The target was a metalloregulator ArsR/SmtB family transcription factor from Corynebacterium.

Target sequence: MSHSHSAPLTLSEALDLADTWHPVFKLLGDRTRLRLLVALHHGGPSKRTVQELADVTETRVVTASAALNLMADAGIVQAERQGREMRYSLVDPQVHQVLHHIGALHEH

Starting minibinder sequence: NKKKSYLGFVDEMSLEELKDSFDFMKYFAEEAAEELEELERNGAPKEEIESARTFLRFTIAMTKFFEEKIKEKIEEEAQQ

Co-folded model of the target and the binder:
Amino acid sequence: MSHSHSAPLTLSEALDLADTWHPVFKLLGDRTRLRLLVALHHGGPSKRTVQELADVTETRVVTASAALNLMADAGIVQAERQGREMRYSLVDPQVHQVLHHIGALHEH
Amino acid sequence: NKKKSYLGFVDEMSLEELKDSFDFMKYFAEEAAEELEELERNGAPKEEIESARTFLRFTIAMTKFFEEKIKEKIEEEAQQ
Repeated sequence: MSHSHSAPLTLSEALDLADTWHPVFKLLGDRTRLRLLVALHHGGPSKRTVQELADVTETRVVTASAALNLMADAGIVQAERQGREMRYSLVDPQVHQVLHHIGALHEH
Repeated sequence: NKKKSYLGFVDEMSLEELKDSFDFMKYFAEEAAEELEELERNGAPKEEIESARTFLRFTIAMTKFFEEKIKEKIEEEAQQ
């Protein structure tokens, strides 16, 4: 008996999906990085310094800075100089949608 | 075409690819839930439990994200 797209994945299809999504899970599924992204999302349009983000996530500044730079290189956040400070904002609209669903999980 | 964001490639997926990704996300959410339950049952360190809970929340969010993308694609294709 065969099924269309609701059928179980073949091994080849599963391997292709793993190759596609594994790097995304490694980057976005990390607890420190995800907590930083949640903090950016919760702040709305406000841009945040590394120190502010480190403080609210209880993360060491060096760790937070490294995580933010990694996500900026990936195009998830944007670093912007504002006076003497570097400030970060969330810029990937798809990641923004994912973070919205994380927030909705707490409403019940 | 347009500039791609980190997850912008999702906008280029066919309905079939979206459904396959959705099924993949559901599978990982189920695995993440089982992992969290086992860690809690075994009294694992708090940090391990919190990391597993975070990963579970992420996989559920991804599942919902793809559910919405599938609905959008179906509506788009229905306008032929």

All structures and outcomes here were computed, and none was tested by experiment.

The first mutant carried Ser5→His in the binder's N-terminal loop, where the serine had hydrogen-bonded to target Asp92. Predicted binding improved, and this became the best design so far. The histidine lay against target Asp92 and Pro93, and binder Tyr6 gained a backbone hydrogen bond with target Gly75, although binder Val10 lost touch with target Trp21. The ring probably covered this target loop more fully than serine could.

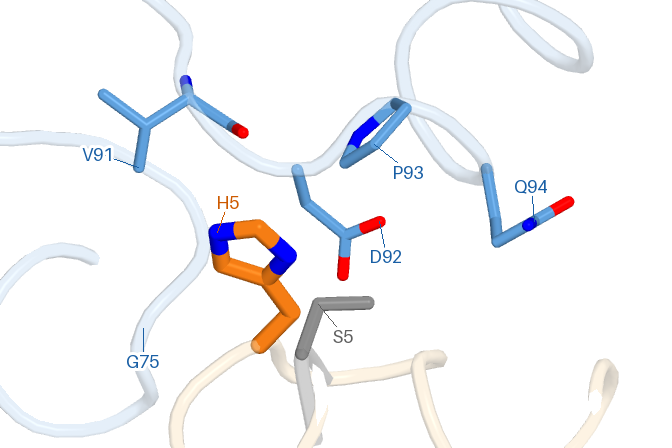
Ser5→His beside target Asp92 and Pro93, with the old side chain in gray, the new one in orange and target residues in blue. Each close-up shows one of several predicted models, with close polar atoms joined by dashes; some don't hold up in repeat predictions, and the text doesn't count them.

Phe22→Val + Lys26→Glu + Met62→Tyr altered two helix 2 residues without steady target contacts and a helix 3 methionine that lay against target Trp21, Phe25 and Val98. The predicted verdict was a large loss, with no reliable binding pose. A rigid, polar-tipped tyrosine may have fitted poorly where flexible methionine had sat, but the other mutations could have disturbed the binder's own fold.

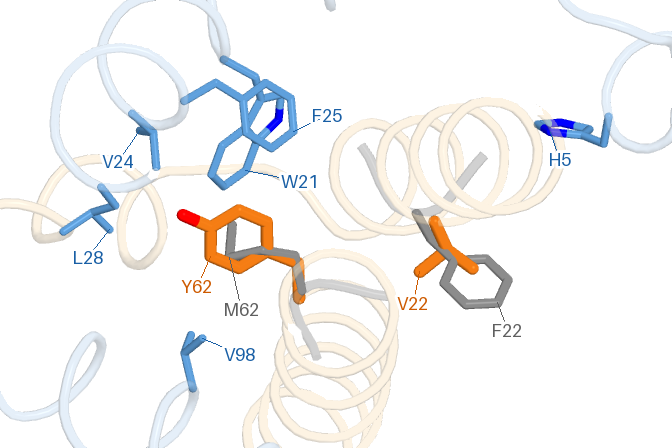
Met62→Tyr and Phe22→Val, shown with target Trp21, Phe25 and Val98.

In Lys4→Ser + Tyr6→Phe, the lysine had only grazed target Ala74 and Gly75, whereas the tyrosine had nestled among target Val24, Leu27, Leu28, Ala74 and Ile76. The mutant was predicted to bind far more weakly than the best design so far. Ser4 remained peripheral, and Phe6 kept most of the packing but lost Ala74 and the backbone bond with Gly75. These small differences did not clearly explain so large a drop.

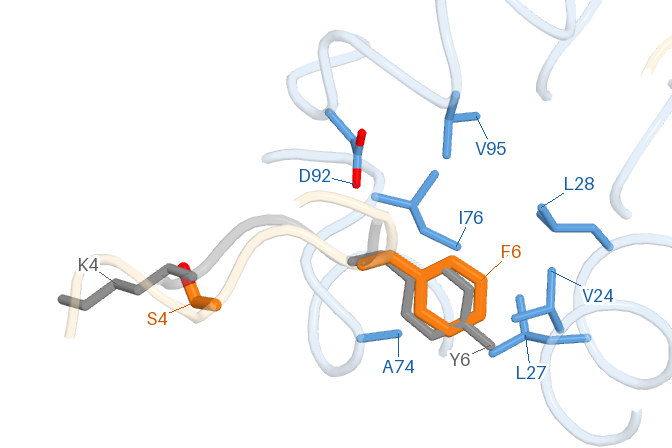
Tyr6→Phe and Lys4→Ser, shown with target Val24, Leu27, Leu28, Ala74 and Ile76.

Ser21→Ala + Phe24→Trp + Ala61→Leu changed a serine hydrogen-bonded to target Trp21, a phenylalanine against target Leu17, Ala18 and Trp21, and an alanine against target His101 and Ile102. Predicted binding worsened greatly, and the model could not place the binder with confidence. Either the missing hydroxyl or crowding by the larger side chains could have been responsible.

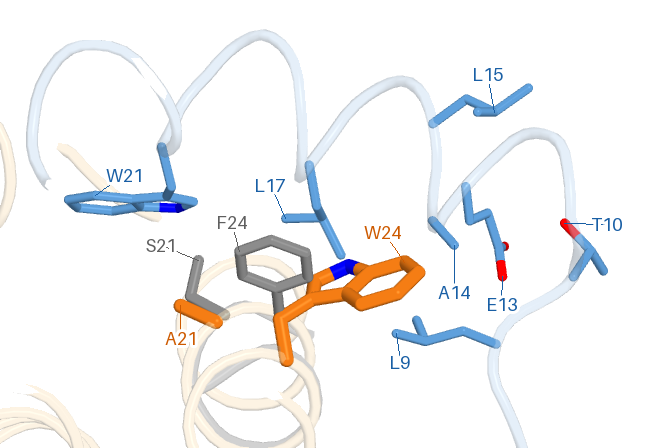
Phe24→Trp and Ser21→Ala overlaid on the earlier design's pose, near target Leu17 and Trp21.

Asp23→Tyr + Ser51→Asp replaced residues that merely brushed target His5 and Arg31, respectively. The computed verdict was little change, and the mutations were not kept. Tyr23 skimmed target Ser6, and Asp51 hardly engaged Arg31 despite their opposite charges, suggesting that both sat too far out to matter much. Binder Arg57 gained contact with target His106, while the backbone bond between binder Tyr6 and target Gly75 disappeared and so seemed dispensable.

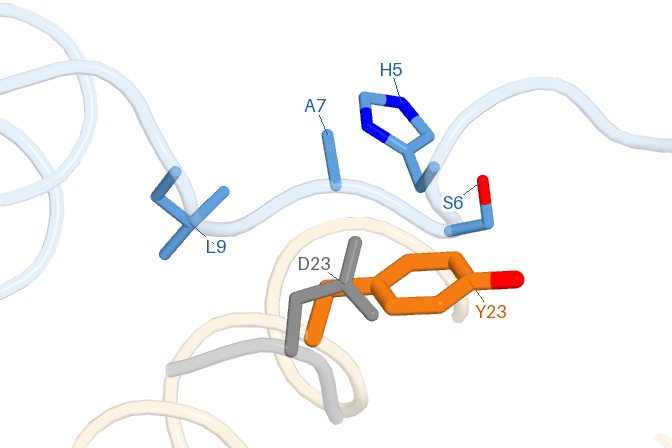
Asp23→Tyr beside target His5 and Ser6.

Phe24→Tyr + Arg57→Ala changed the ring resting on target Leu17, Ala18 and Trp21 and an arginine that scarcely reached target Ile102. This mutant was a stronger predicted binder and became the best design so far. Tyr24 exchanged Ala18 for target Phe25, while Ala57 lightly touched target Ile102 and Leu105. Removing a long, charged side chain near these nonpolar residues may have helped, as may the repositioned ring, but their effects could not be separated.

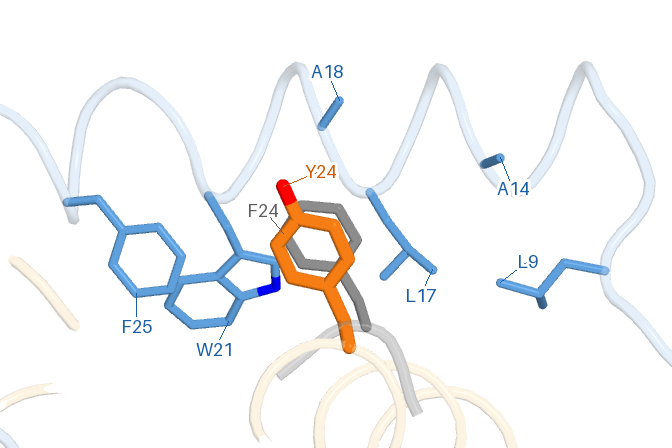
Phe24→Tyr among target Leu17, Ala18, Trp21 and Phe25.

The next mutant was Ser21→Ile + Phe58→Asn + Phe65→Gln. The serine had bonded to target Trp21, Phe58 had rested among target Phe25, Leu28, Gly29, Leu34 and Val98, and Phe65 had covered target Gln94, Gln97 and Val98. Modelled binding fell sharply, leaving no dependable pose. Polar amides were probably poor substitutes for the rings, particularly in the hydrophobic hollow around position 58, although Ile21 could also have contributed.

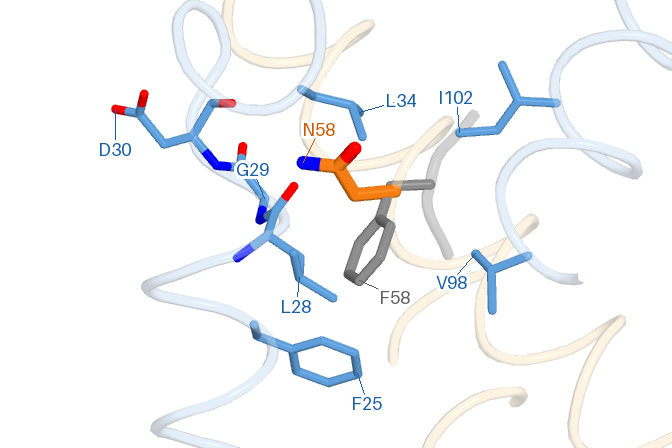
Phe58→Asn overlaid on the earlier design's pose, among target Phe25, Leu28, Gly29, Leu34 and Val98.

Ser21→Lys changed only the serine that both packed against and hydrogen-bonded to target Trp21. The predicted verdict was much weaker binding, again without a credible pose. This isolated position 21 as sensitive. Since the mutants containing alanine or isoleucine there had also lost their poses, the site seemed to need both small size and a hydroxyl.

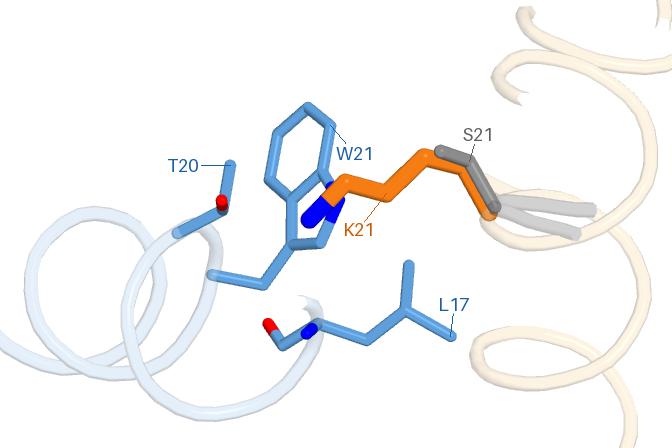
Ser21→Lys overlaid on the earlier design's pose, near target Leu17, Thr20 and Trp21.

Asp11→Met replaced a helix 1 residue hydrogen-bonded to target Gln94. The mutant was expected to bind far less well than the best design so far. Methionine made only glancing contact with Gln94, and the pose shifted. Binder His5 and Leu7 lost their contacts with target Asp92, and binder Tyr24 left target Phe25. The aspartate's hydrogen bond may therefore have helped hold the neighboring loop in register.

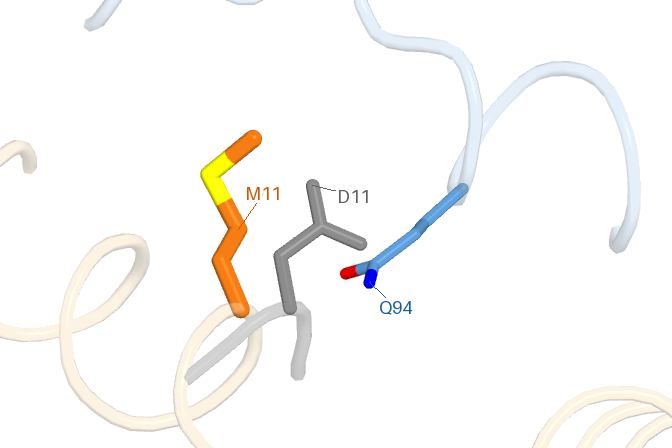
Asp11→Met beside target Gln94, with the old binder overlaid on the new pose.

Glu16→Thr + Tyr24→Ser + Thr54→Ala involved a glutamate with no steady partner, the ring on target Leu17, Trp21 and Phe25, and a threonine against target Arg31 and Leu34. Predicted binding worsened markedly. Thr16 made no lasting contact, Ser24 retained only Leu17, Ala54 retained only Arg31, and binder Phe9 lost target Thr20. Reduced hydrophobic packing at positions 24 and 54 was the likeliest cause.

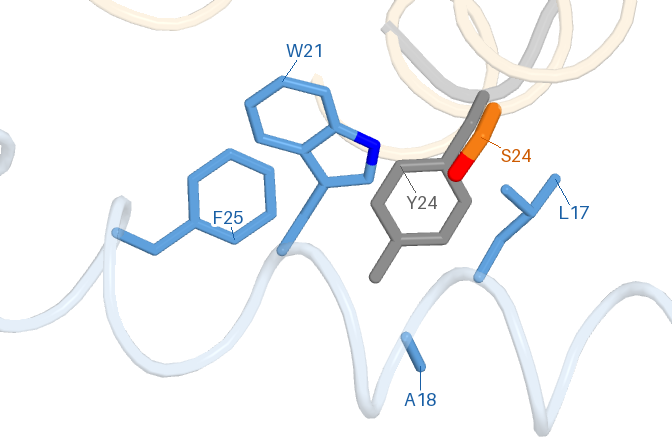
Tyr24→Ser among target Leu17, Ala18, Trp21 and Phe25.

Lys69→Ala shortened a helix 3 side chain that had hydrogen-bonded to target Gln94. The computed verdict was a large decline. Alanine made no steady contact with the target, suggesting that lysine's reach and its hydrogen-bonding amino group were valuable at this polar edge.

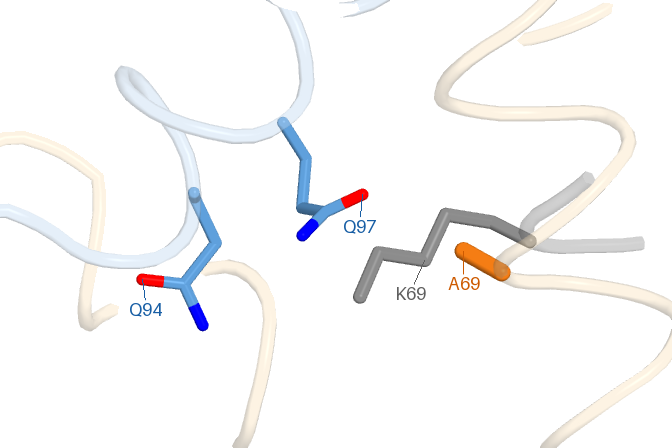
Lys69→Ala near target Gln94 and Gln97.

Asp11→Phe + Asp20→His + Thr54→Lys replaced residues that had touched, in order, target Gln94, Leu9, and the pair Arg31 and Leu34. The mutant was a far weaker predicted binder, with no well-defined pose. Phenylalanine, like methionine, could not supply the hydrogen bond at position 11, and Lys54 may have been repelled by Arg31. The effect of His20 could not be told apart from these.

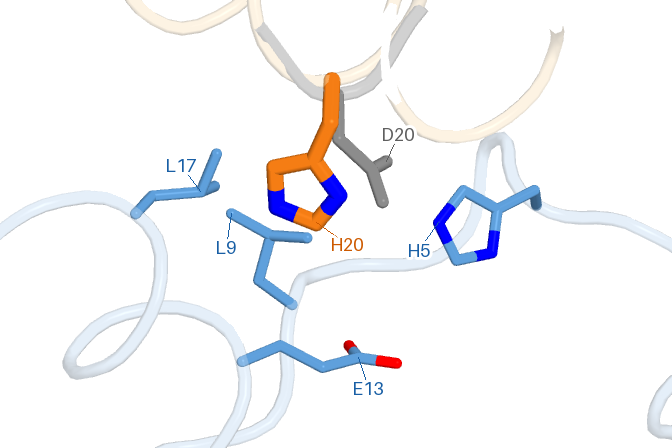
Asp20→His overlaid on the earlier design's pose, near target His5, Leu9, Glu13 and Leu17.

Phe9→Ala + Glu16→Arg changed a helix 1 ring lying on target Thr20 and Trp21, together with the glutamate that lacked a steady partner. Predicted binding dropped steeply. Neither new residue held a contact. Binder Leu7 gained target Trp21, but binder His5 lost target Pro93 and binder Tyr6 lost target Leu28 and Ile76. Phe9 may have braced the N-terminal loop, though the charge reversal could not be excluded as a cause.

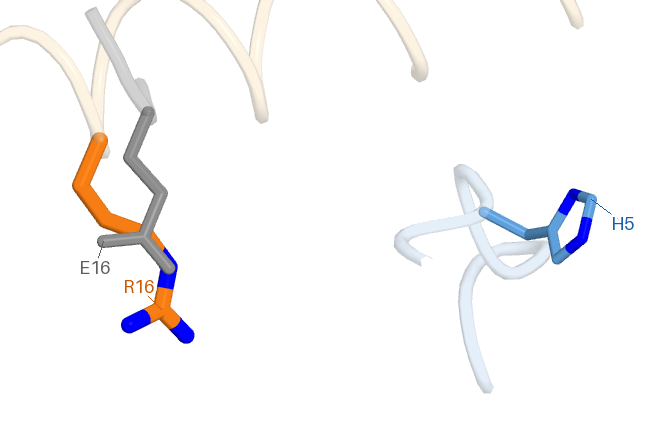
Glu16→Arg near target His5.

Lys19→Ile + Tyr24→Phe + Phe28→Ala lay entirely in helix 2. The lysine had no steady target contact, the tyrosine covered target Leu17, Trp21 and Phe25, and Phe28 touched Phe25. The predicted verdict was an improvement, making this the best design so far. Ile19 packed against target His5, the restored Phe24 added target Ala18, and Ala28 still reached Phe25. The added nonpolar packing may have helped, and a ring at position 28 seemed unnecessary, but no mutation could be credited individually.

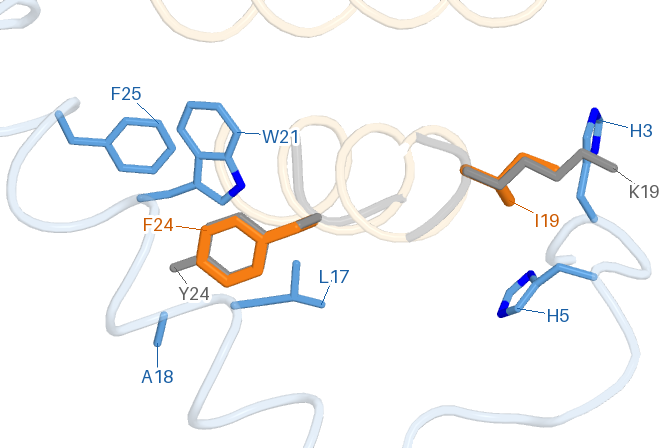
Tyr24→Phe and Lys19→Ile, shown with target His5, Leu17, Ala18, Trp21 and Phe25.

Ala61→Ile + Phe65→Leu changed the helix 3 residues facing target His101 and Ile102, and target Gln94, Gln97 and Val98, respectively. The mutant was predicted to be far weaker than the best design so far and had no trustworthy pose. As in the mutant containing Leu61, extra bulk may have pushed apart closely packed helices, although the smaller side chain at position 65 could also have mattered.

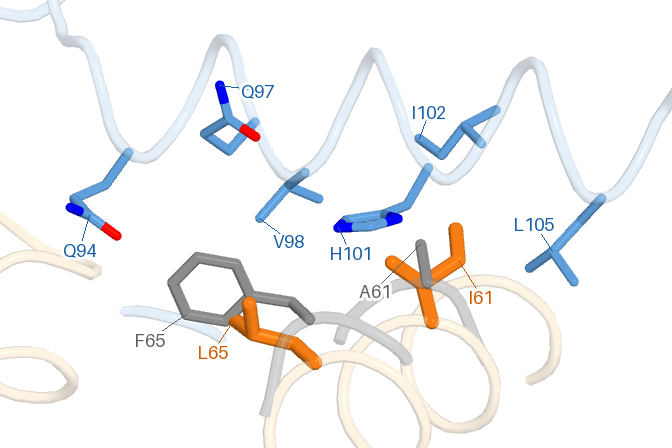
Phe65→Leu and Ala61→Ile, shown with target Gln94, Gln97, Val98, His101 and Ile102.

Tyr6→Thr replaced the loop residue seated among target Val24, Leu27, Leu28, Ala74 and Ile76, whose backbone also bonded to target Asp92. Modelled binding worsened greatly. Threonine only brushed Ala74 and Asp92, binder His5 lost Asp92 and Pro93, and binder Leu7 lost its backbone bond to Asp92. New contacts from binder Lys2 to target Asp73 and from Leu7 to target Trp21 did not compensate. Tyrosine appeared to anchor the whole loop, a role that even the phenylalanine mutant had not matched.

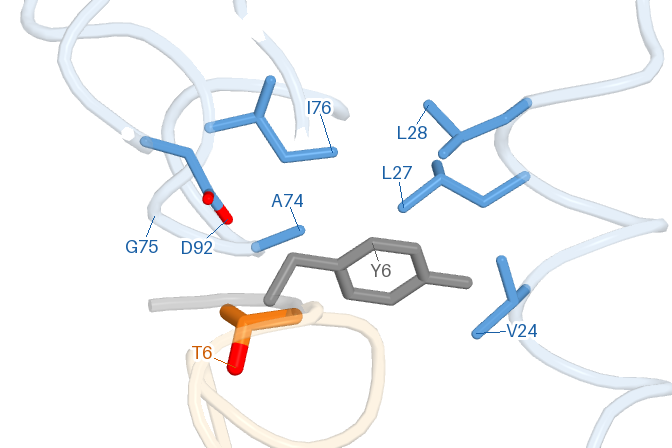
Tyr6→Thr among target Val24, Leu27, Leu28, Ala74, Ile76 and Asp92.

Phe66→Leu altered a helix 3 residue that rested on target Trp21. The computed verdict was a large loss. Leucine still touched Trp21, but binder Ile19 and Asp20 lost target His5, and binder Lys69 lost its hydrogen bond to target Gln94. These scattered changes suggested that the aromatic ring had also helped position the binder's helices.

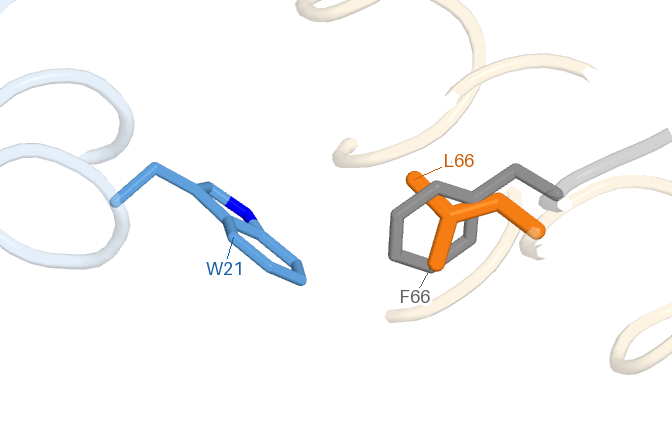
Phe66→Leu beside target Trp21.

Ser51→Glu + Thr54→Asp replaced a serine at the fringe of target Arg31 and the threonine against Arg31 and target Leu34. The mutant was a much weaker predicted binder, and its pose was uncertain. An acid at position 51 had been tolerated earlier, so Asp54 was the more likely cause. A charge beside Leu34 may have cost more than attraction to Arg31 could repay, consistent with the mutant containing Lys54.

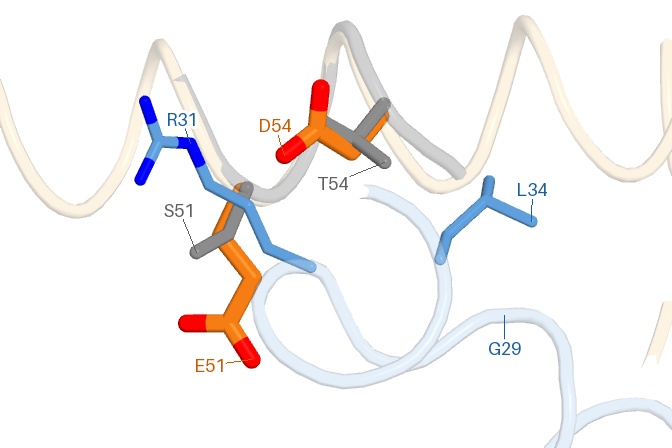
Thr54→Asp and Ser51→Glu overlaid on the earlier design's pose, near target Gly29, Arg31 and Leu34.

Ile19→Leu + Phe65→Ala + Lys69→Leu changed the isoleucine on target His5, the ring over target Gln94, Gln97 and Val98, and the lysine now bonded to both glutamines. Predicted binding worsened, though less severely than with Lys69→Ala alone. Leu19 lost steady contact, Ala65 kept only Val98, and Leu69 barely reached Gln94. Binder Asp20, Met25 and Glu50 also lost contacts, while binder Ala61 gained target Val98 and Met62 gained target Phe25. Poorer coverage of the glutamines probably contributed, and this repacking may have softened the loss.

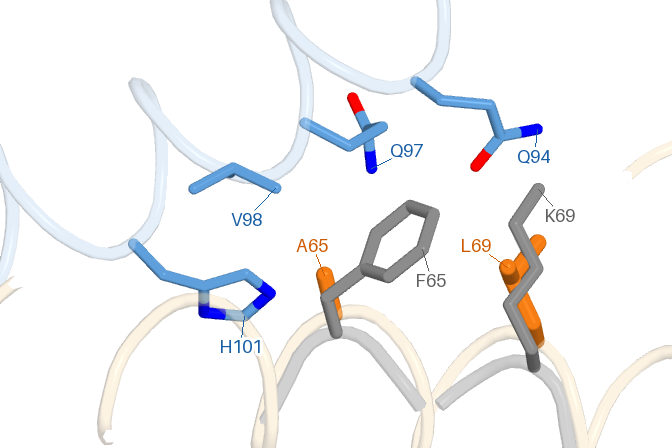
Phe65→Ala and Lys69→Leu, shown with target Gln94, Gln97, Val98 and His101.

The best design overall carried Ser5→His + Lys19→Ile + Phe28→Ala + Arg57→Ala, with position 24 returned to phenylalanine. It was predicted to bind far better than the starting design, through a confidently modelled interface.

Final sequence: NKKKHYLGFVDEMSLEELIDSFDFMKYAAEEAAEELEELERNGAPKEEIESARTFLAFTIAMTKFFEEKIKEKIEEEAQQ

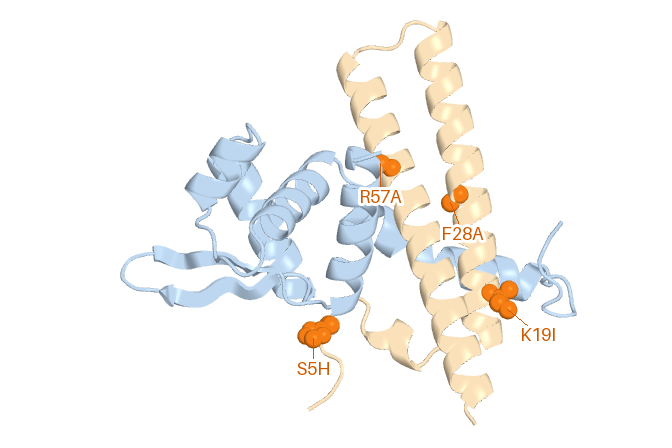
The final complex, with the target in pale blue, the binder in pale orange and side chains that differ from the start as orange spheres.

Overall, the predictions favored a binder that covered the target's hydrophobic surface around Trp21, Phe25 and Val98 with the aromatic rings of Phe9, Phe24, Phe58, Phe65 and Phe66, supported by flexible Met62. Tyrosine also served at position 24. In the binder's loop, they favored Tyr6 in the pocket formed by target Val24, Leu27, Leu28, Ala74 and Ile76, with His5 against target Asp92 and Pro93. The preferred polar contacts were binder Ser21 to target Trp21, and binder Asp11 and Lys69 to target Gln94. Single mutations supported the choices at positions 5, 6, 11, 21, 66 and 69, whereas the evidence elsewhere came from combinations.

Those combinations favored a small residue at binder position 61 and an uncharged threonine at 54, and were compatible with isoleucine at 19 and alanine at 28 and 57. The predictions argued against shrinking the anchoring rings, replacing the hydrogen-bonding side chains with nonpolar ones, adding bulk at positions 21 or 61, and placing a charge next to target Leu34.